# Fitting a minibinder to adenylylsulfate kinase

A tryptophan sits on a helix of bacterial adenylylsulfate kinase, in a patch of largely nonpolar surface with acidic residues around its rim. This patch is the target site for an 80-residue minibinder. All the structures and binding effects described here are computer predictions, with no bench measurement behind them.

The target: MLLILGGLPGSGKTTIAKALARRLAAAHIRIDSIEQALLHSGETEKVETAGYAIAWAVAADCLRAGATVIADSVNPIALTRDAWRAVAADTGRRALEIEVVCSDPAEHRRRVETRTADIPGHVQPVWAEVVGREYEPWTSADLVIDTASTTIDAAVNEIVARLQD

The starting binder: MSEEEREELEKAFEELKDYAEEKDKKEELTEEDEEKIRELSEKYREARKKAGVKAMSFDEMKLLLLVMKLLRRARKQRAQ

Co-folded model of the target and the binder:
Amino acid sequence: MLLILGGLPGSGKTTIAKALARRLAAAHIRIDSIEQALLHSGETEKVETAGYAIAWAVAADCLRAGATVIADSVNPIALTRDAWRAVAADTGRRALEIEVVCSDPAEHRRRVETRTADIPGHVQPVWAEVVGREYEPWTSADLVIDTASTTIDAAVNEIVARLQD
Amino acid sequence: MSEEEREELEKAFEELKDYAEEKDKKEELTEEDEEKIRELSEKYREARKKAGVKAMSFDEMKLLLLVMKLLRRARKQRAQ
Repeated sequence: MLLILGGLPGSGKTTIAKALARRLAAAHIRIDSIEQALLHSGETEKVETAGYAIAWAVAADCLRAGATVIADSVNPIALTRDAWRAVAADTGRRALEIEVVCSDPAEHRRRVETRTADIPGHVQPVWAEVVGREYEPWTSADLVIDTASTTIDAAVNEIVARLQD
Repeated sequence: MSEEEREELEKAFEELKDYAEEKDKKEELTEEDEEKIRELSEKYREARKKAGVKAMSFDEMKLLLLVMKLLRRARKQRAQ
């Protein structure tokens, strides 16, 4: 099964993804990790779409092997969301689309401004970059988690319950 | 999917592909270039939805990578 996560930086998306990965023993495929590895390799100074191509290929291999996969990226536009759905369809696996938001602007800003990188060398966005980010409405989301009103544990329990459908 | 839906999808794919490949040759994209890429992308997405197609061929995934590349390039230019 493919869990397609999306949401702006600081929404709590990756925190939920990590907790889900532990709970489900799932493969956590994180675009930021792939992009940082490409940059650190010295093979390129620009990471355009290579991280997505790698993520899609690795996800497909994991899904074909019967693993649950958590696709962790911002997913700001319909094209990336369509691509992840296609990965599930091409492997004959179910997909669940989960949008993570933080509806309290002050709390969202605080999280962006106070968090530290957990990926070596990753430069995190400043608040202006987060609010200026192009982000299309996610009308195809199966579930919307608002971390302003939901704990990480409650969010994980809700997602896991949805997998039982 | 009907024959008409298949033909519409194929035309939308080719139109987007031809436009994106042409614009990939340019170092800088205009605002009109970006708007047309988005328009053709939406036309392609609507054709897929109308046809009920969920899977993507290798060529379709490759096209999406190209479109994403162009859109990221255009956004970076606007930020500078």

The binder's third helix lies across that tryptophan, W56, and the target's nearby Y52, L79 and A83. Its second helix and the following loop reach the target's D82, A86 and E134. Each variant makes replacements in the working design, the best binder so far, and is compared with it.

1. What happens with M56→L in the binder's loop and R73→H in its third helix? The variant underperforms in silico and is set aside. M56 rests on the target's D82 and A86 and makes a backbone hydrogen bond to D90, whereas leucine touches only A83 and A86. H73 gains a hydrogen bond to the target's E48, where arginine had no steady partner. The altered loop contacts may outweigh that gain, though the two replacements cannot be separated.

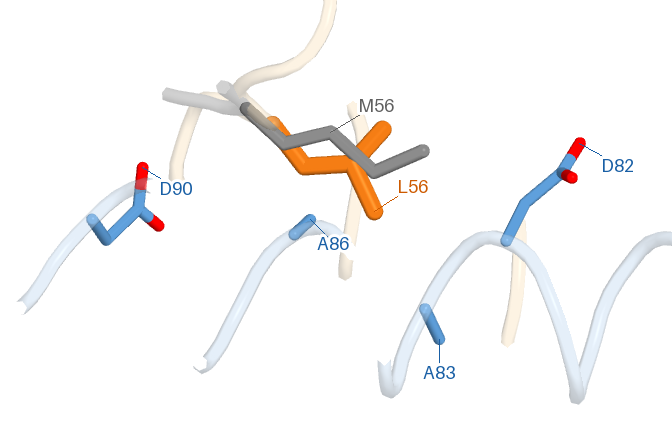
M56→L beside the target's D82, A83, A86 and D90, with the old side chain in gray, the new one in orange and target residues in blue. Here and below, any dashes link polar atoms that lie close in one sampled model; the text goes by what most predictions agree on, which may be fewer bonds.

2. How does the third helix take L65→I, L71→I and R72→V together? It scores far below the working design, with no reliable docked structure. Originally, L65 covers the target's A53 and W56, L71 grazes I77 and L79, and R72 pairs with E35 while hydrogen bonding to the E48 backbone. Valine cannot make those polar links, and three β-branched residues may strain the helix, but no single culprit is identifiable.

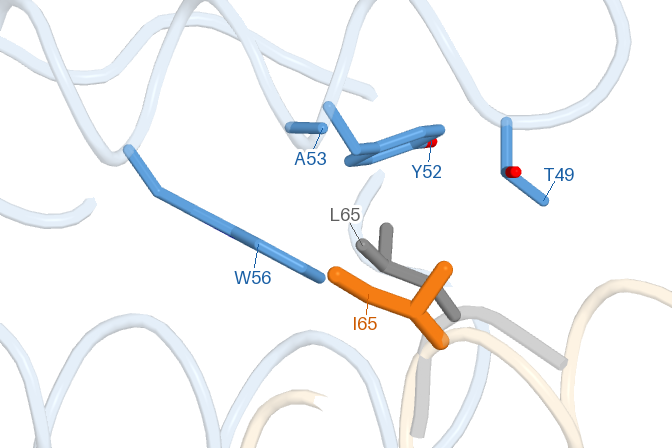
L65→I with the target's T49, Y52, A53 and W56.

3. What about L65→K alone? This variant underperforms by a wide margin in silico, and the model cannot place it with confidence. The leucine lies against the target's A53 and W56, so the likely problem is a charge brought onto nonpolar surface, where it would have to shed water.

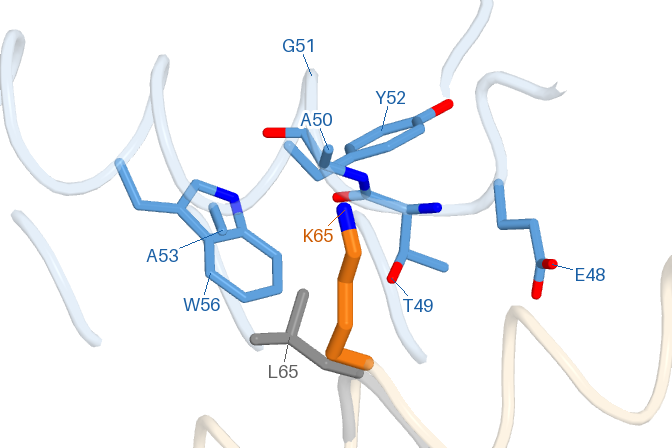
L65→K, overlaid on the earlier design's pose, near the target's E48, T49, Y52, A53 and W56.

4. Where do M56→T in the loop and R73→K in the third helix lead? The pair scores far below the working design and yields no dependable pose. Since R73 has no steady target contact, suspicion falls on position 56, where short, polar threonine may not span the target's D82 and A86 as methionine does. Neither replacement is tested alone.

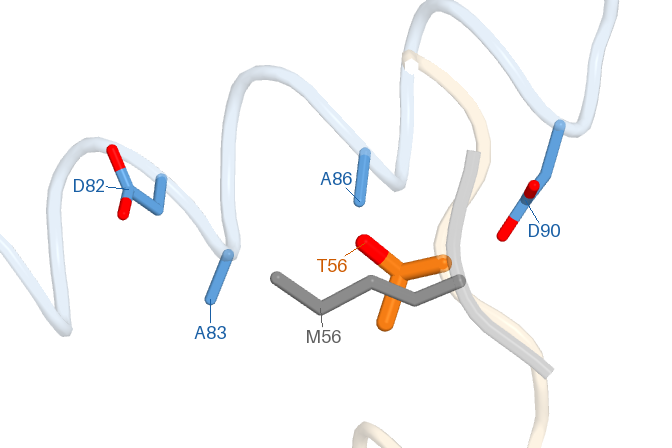
M56→T, overlaid on the earlier design's pose, with the target's D82, A83, A86 and D90.

5. What does R75→Q do, late in the third helix? It outperforms the starting binder in silico and becomes the working design. Arginine forms a salt bridge with the target's E134, which glutamine only brushes, so the contacts do not explain the gain. The binder's R38 already pairs with E134, and this particular second bridge may be dispensable.

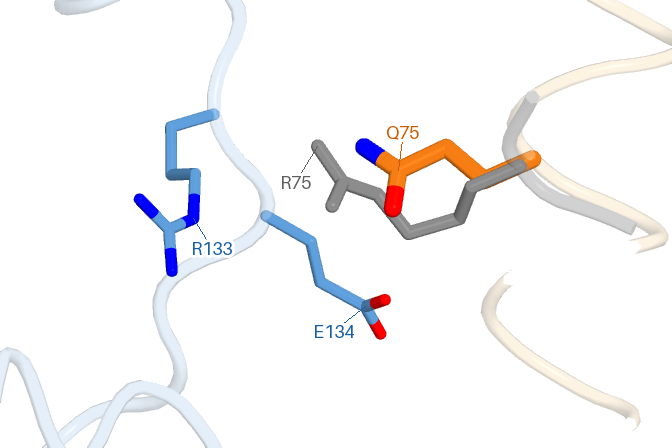
R75→Q next to the target's R133 and E134.

6. How do R38→K in the second helix and L64→V in the third fare? They score above the working design, and both are carried forward. Lysine preserves the salt bridge to the target's E134. Valine keeps leucine's contacts with L79 and A83 and adds W56 and T80. Elsewhere, the binder's Y44 meets the target's L79, and its R78 pairs with E134. A smaller residue at 64 may let the helix settle closer, although the credit belongs to the pair.

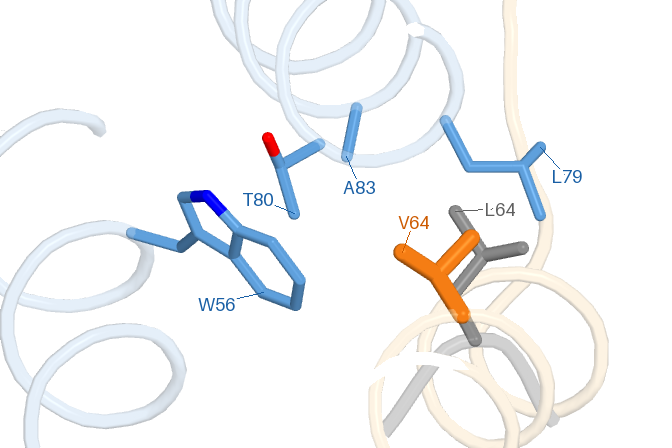
L64→V among the target's W56, L79, T80 and A83.

7. What comes of L65→I with R78→L, both in the third helix? The variant underperforms in silico. Isoleucine touches the same target residues as leucine: T49, A53 and W56. L78 gives up the salt bridge to E134 and finds no steady partner, while the binder's Q75 moves against E134. Either the missing charge pair or isoleucine's different shape could be responsible.

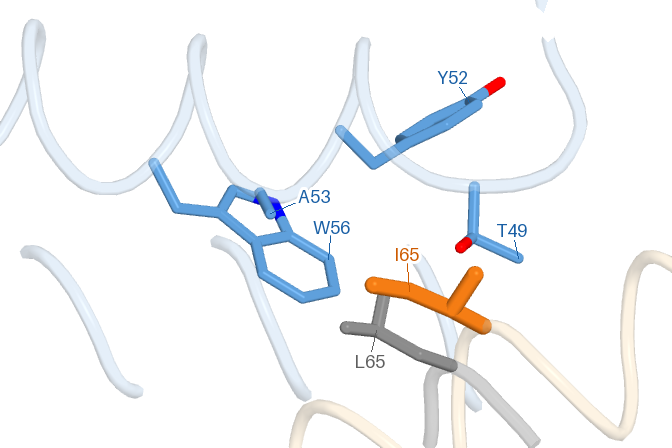
L65→I against the target's T49, Y52, A53 and W56.

8. What if the third helix carries M61→Q, V64→D and L65→I? The result scores far below the working design, with no trustworthy binding arrangement. All three original residues touch the target's W56, and V64 also meets L79, T80 and A83. Burying aspartate there is probably costly, and glutamine adds further polarity, but their separate effects are unknown.

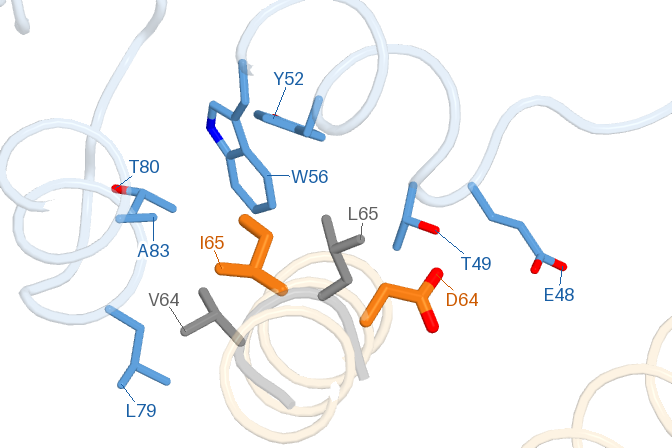
L65→I and V64→D near the target's Y52, W56, L79, T80 and A83.

9. How does the same helix respond to M61→W and M68→V? The combination scores below the working design. Tryptophan retains methionine's contacts with the target's W56 and A83 and extends to A86 and V87. Valine at 68 keeps T49 and Y52 but loses T80, and the binder's V64 loses T80 and A83. More bulk at one position and less at another may tilt the helix away from the middle of the patch.

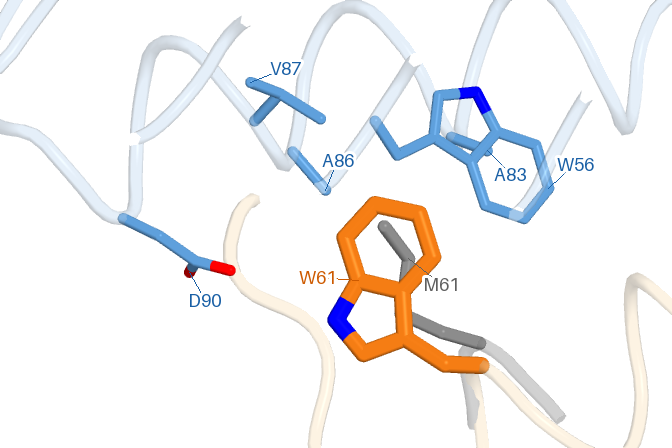
M61→W with the target's W56, A83, A86, V87 and D90.

10. What is the effect of E34→R in the second helix and K69→Q in the third? The variant scores about level with the working design and is not kept. Arginine turns a like-charge encounter with the target's E134 into a salt bridge, and the binder's K38 gains one with E136. Glutamine stays against the target's E48, as lysine does, and adds a hydrogen bond. These favorable-looking contacts bring no clear predicted benefit, perhaps because removing a positive charge beside E48 offsets them.

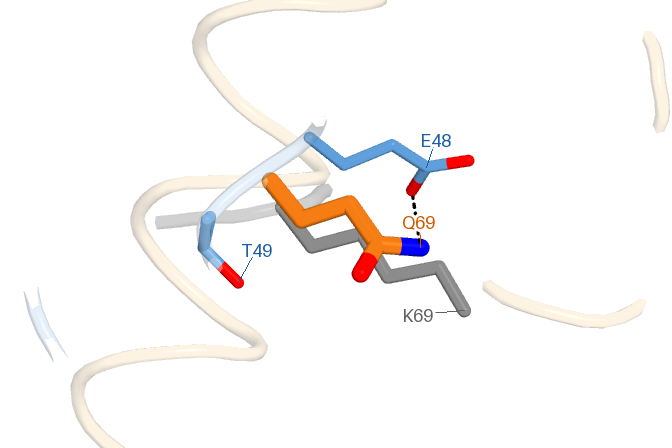
K69→Q beside the target's E48 and T49.

11. And R72→Q by itself, in the third helix? It roughly ties in silico, so the working design stands. Here arginine hydrogen bonds to the backbone of the target's E48 but also sits near the positively charged R133. Glutamine only skims E48 and T49. Losing a bond and relieving a repulsion plausibly cancel.

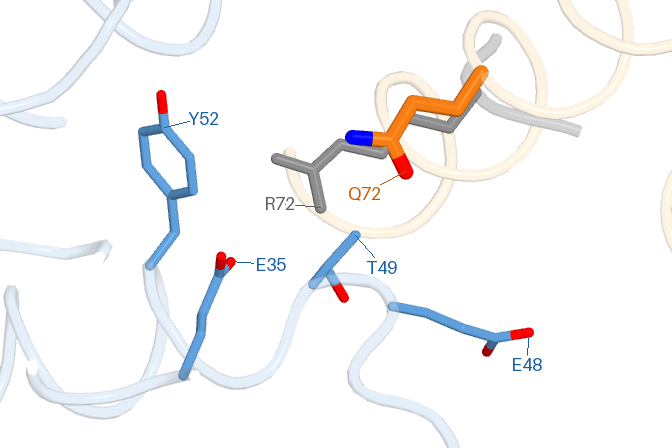
R72→Q near the target's E35, E48, T49 and Y52.

12. What follows from K54→P in the loop together with R72→E? This variant underperforms in silico. Glutamate trades arginine's bond to the target's E48 backbone for a salt bridge with R133, and proline loses lysine's faint touch on A86 and A89. The binder's Q75 gains contact with E134, while its L65 slips off A53. Proline may distort the loop, or glutamate may sit poorly near the target's acidic E35 and E48.

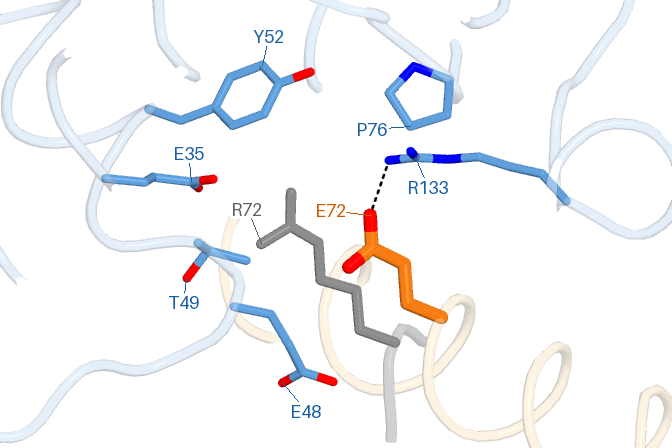
R72→E with the target's E35, E48, T49, Y52, P76 and R133.

13. How do M68→L and A74→I play out in the third helix? They outperform the working design in silico and are both adopted. Leucine holds methionine's contacts with the target's T49, Y52 and T80 and adds I77. Position 74 has no steady target contact before or after. The gain comes even though the binder's L65 leaves A53 and its R78 loses the bridge to E134. A better fit at 68 is a reasonable guess, but an indirect effect of I74 remains possible.

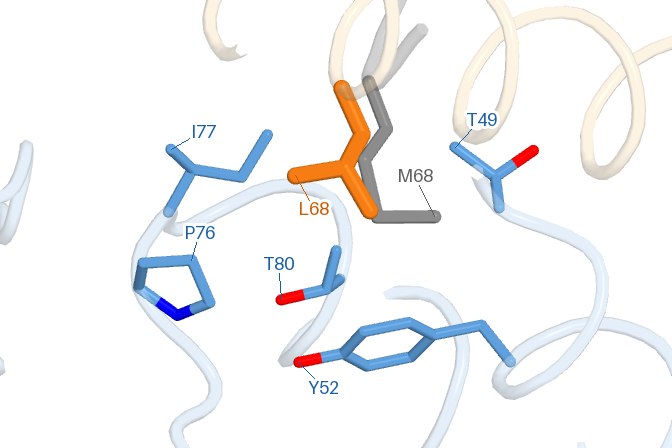
M68→L among the target's T49, Y52, P76, I77 and T80.

14. What about E3→P in the first helix and A55→V in the loop? The score is essentially unchanged, and neither is retained. Position 3 makes no steady contact with the target either way. Valine presses on the target's A89 and D90, which alanine only grazes, and the binder's Q75 gains a hydrogen bond to the E134 backbone. Extra contact at the rim appears to count for little here.

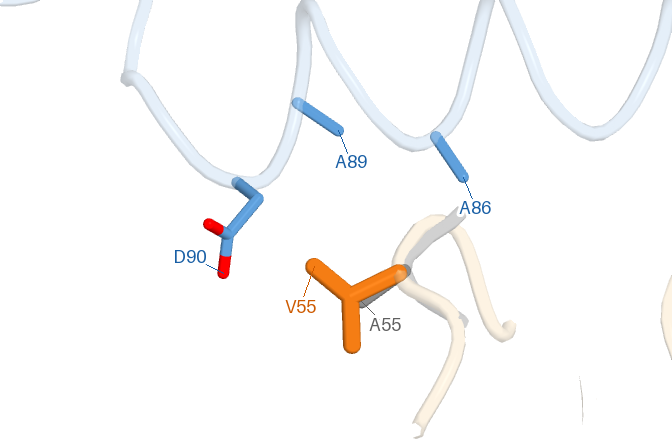
A55→V beside the target's A86, A89 and D90.

15. What does Y44→F change in the second helix? It comes out about even in silico, and tyrosine stays. Both rings lie against the target's L79, which suggests that the ring supplies the contact and the hydroxyl adds little.

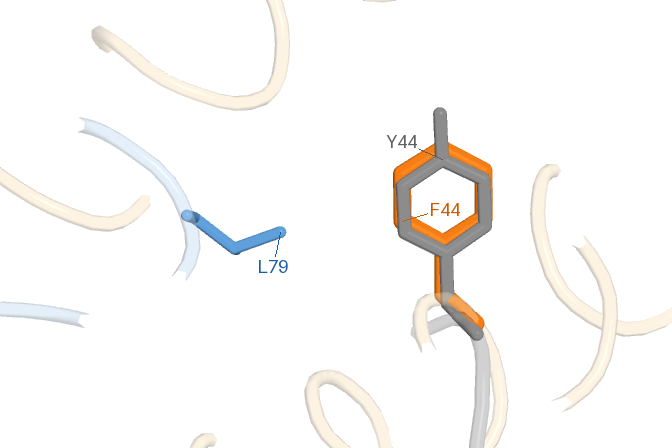
Y44→F against the target's L79.

16. How does the binder do with E34→R, R72→Q and A79→L combined? The variant scores above the working design and takes its place. R34 replaces repulsion with a salt bridge to the target's E134. Q72 gives up the bond to the E48 backbone but removes a positive charge near R133. The binder's new L79, in the third helix, reaches the target's E129, where alanine had no steady contact. The binder's K38 also pairs with E136, and its L71 meets E134. The first two replacements appeared in level-scoring variants earlier, which points toward A79→L, but they were tried on a different background and the three may cooperate.

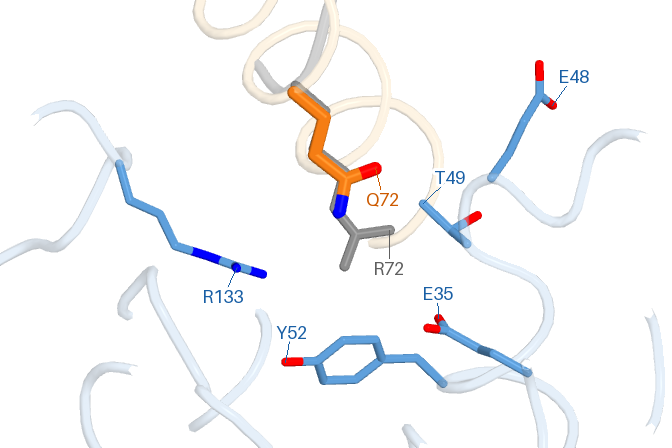
R72→Q with the target's E35, E48, T49, Y52 and R133.

That variant is the best overall, scoring far above the starting binder with a confidently predicted interface. It carries E34→R, R38→K, L64→V, M68→L, R72→Q, A74→I, R75→Q and A79→L.

The final binder: MSEEEREELEKAFEELKDYAEEKDKKEELTEEDREKIKELSEKYREARKKAGVKAMSFDEMKLVLLVLKLLQRIQKQRLQ

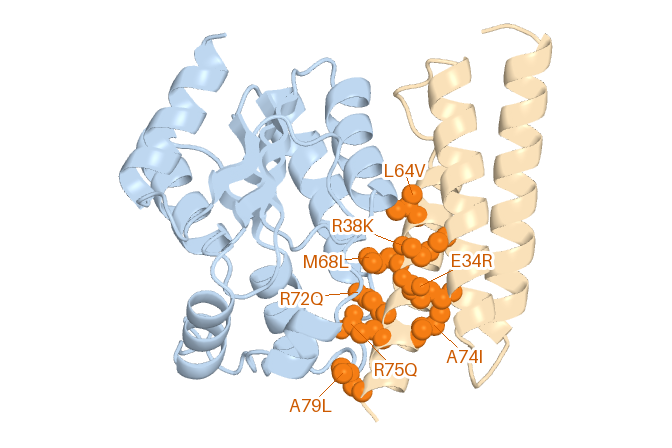
The whole final complex, with the target in pale blue, the binder in pale orange and side chains that differ from the start as orange spheres.

For this target, the predictions favor a nonpolar helix face, with the binder's M61, V64, L65, V67 and L68 spread over the target's T49, Y52, A53, W56, I77, L79, T80 and A83. The preferred combination has compact valine at 64 and leucine at 65 and 68. Methionine at binder position 56 covers the target's D82, A83 and A86, and either tyrosine or phenylalanine at 44 serves against its L79.

Around the rim, the favored design sets the binder's R34 and K38 against the target's E134 and E136, R45 against D82, and K69 against E48. It has neutral glutamines at 72 and 75, and a leucine at 79 reaching the target's E129.

The clearest thing to avoid is charge in the nonpolar face, as with lysine at binder position 65 and probably aspartate at 64. Replacing M56, using isoleucine at 65 and pairing tryptophan at 61 with valine at 68 also warrant caution, though each is seen only in a combined variant. An added salt bridge or hydrogen bond at the rim is no guarantee of stronger predicted binding.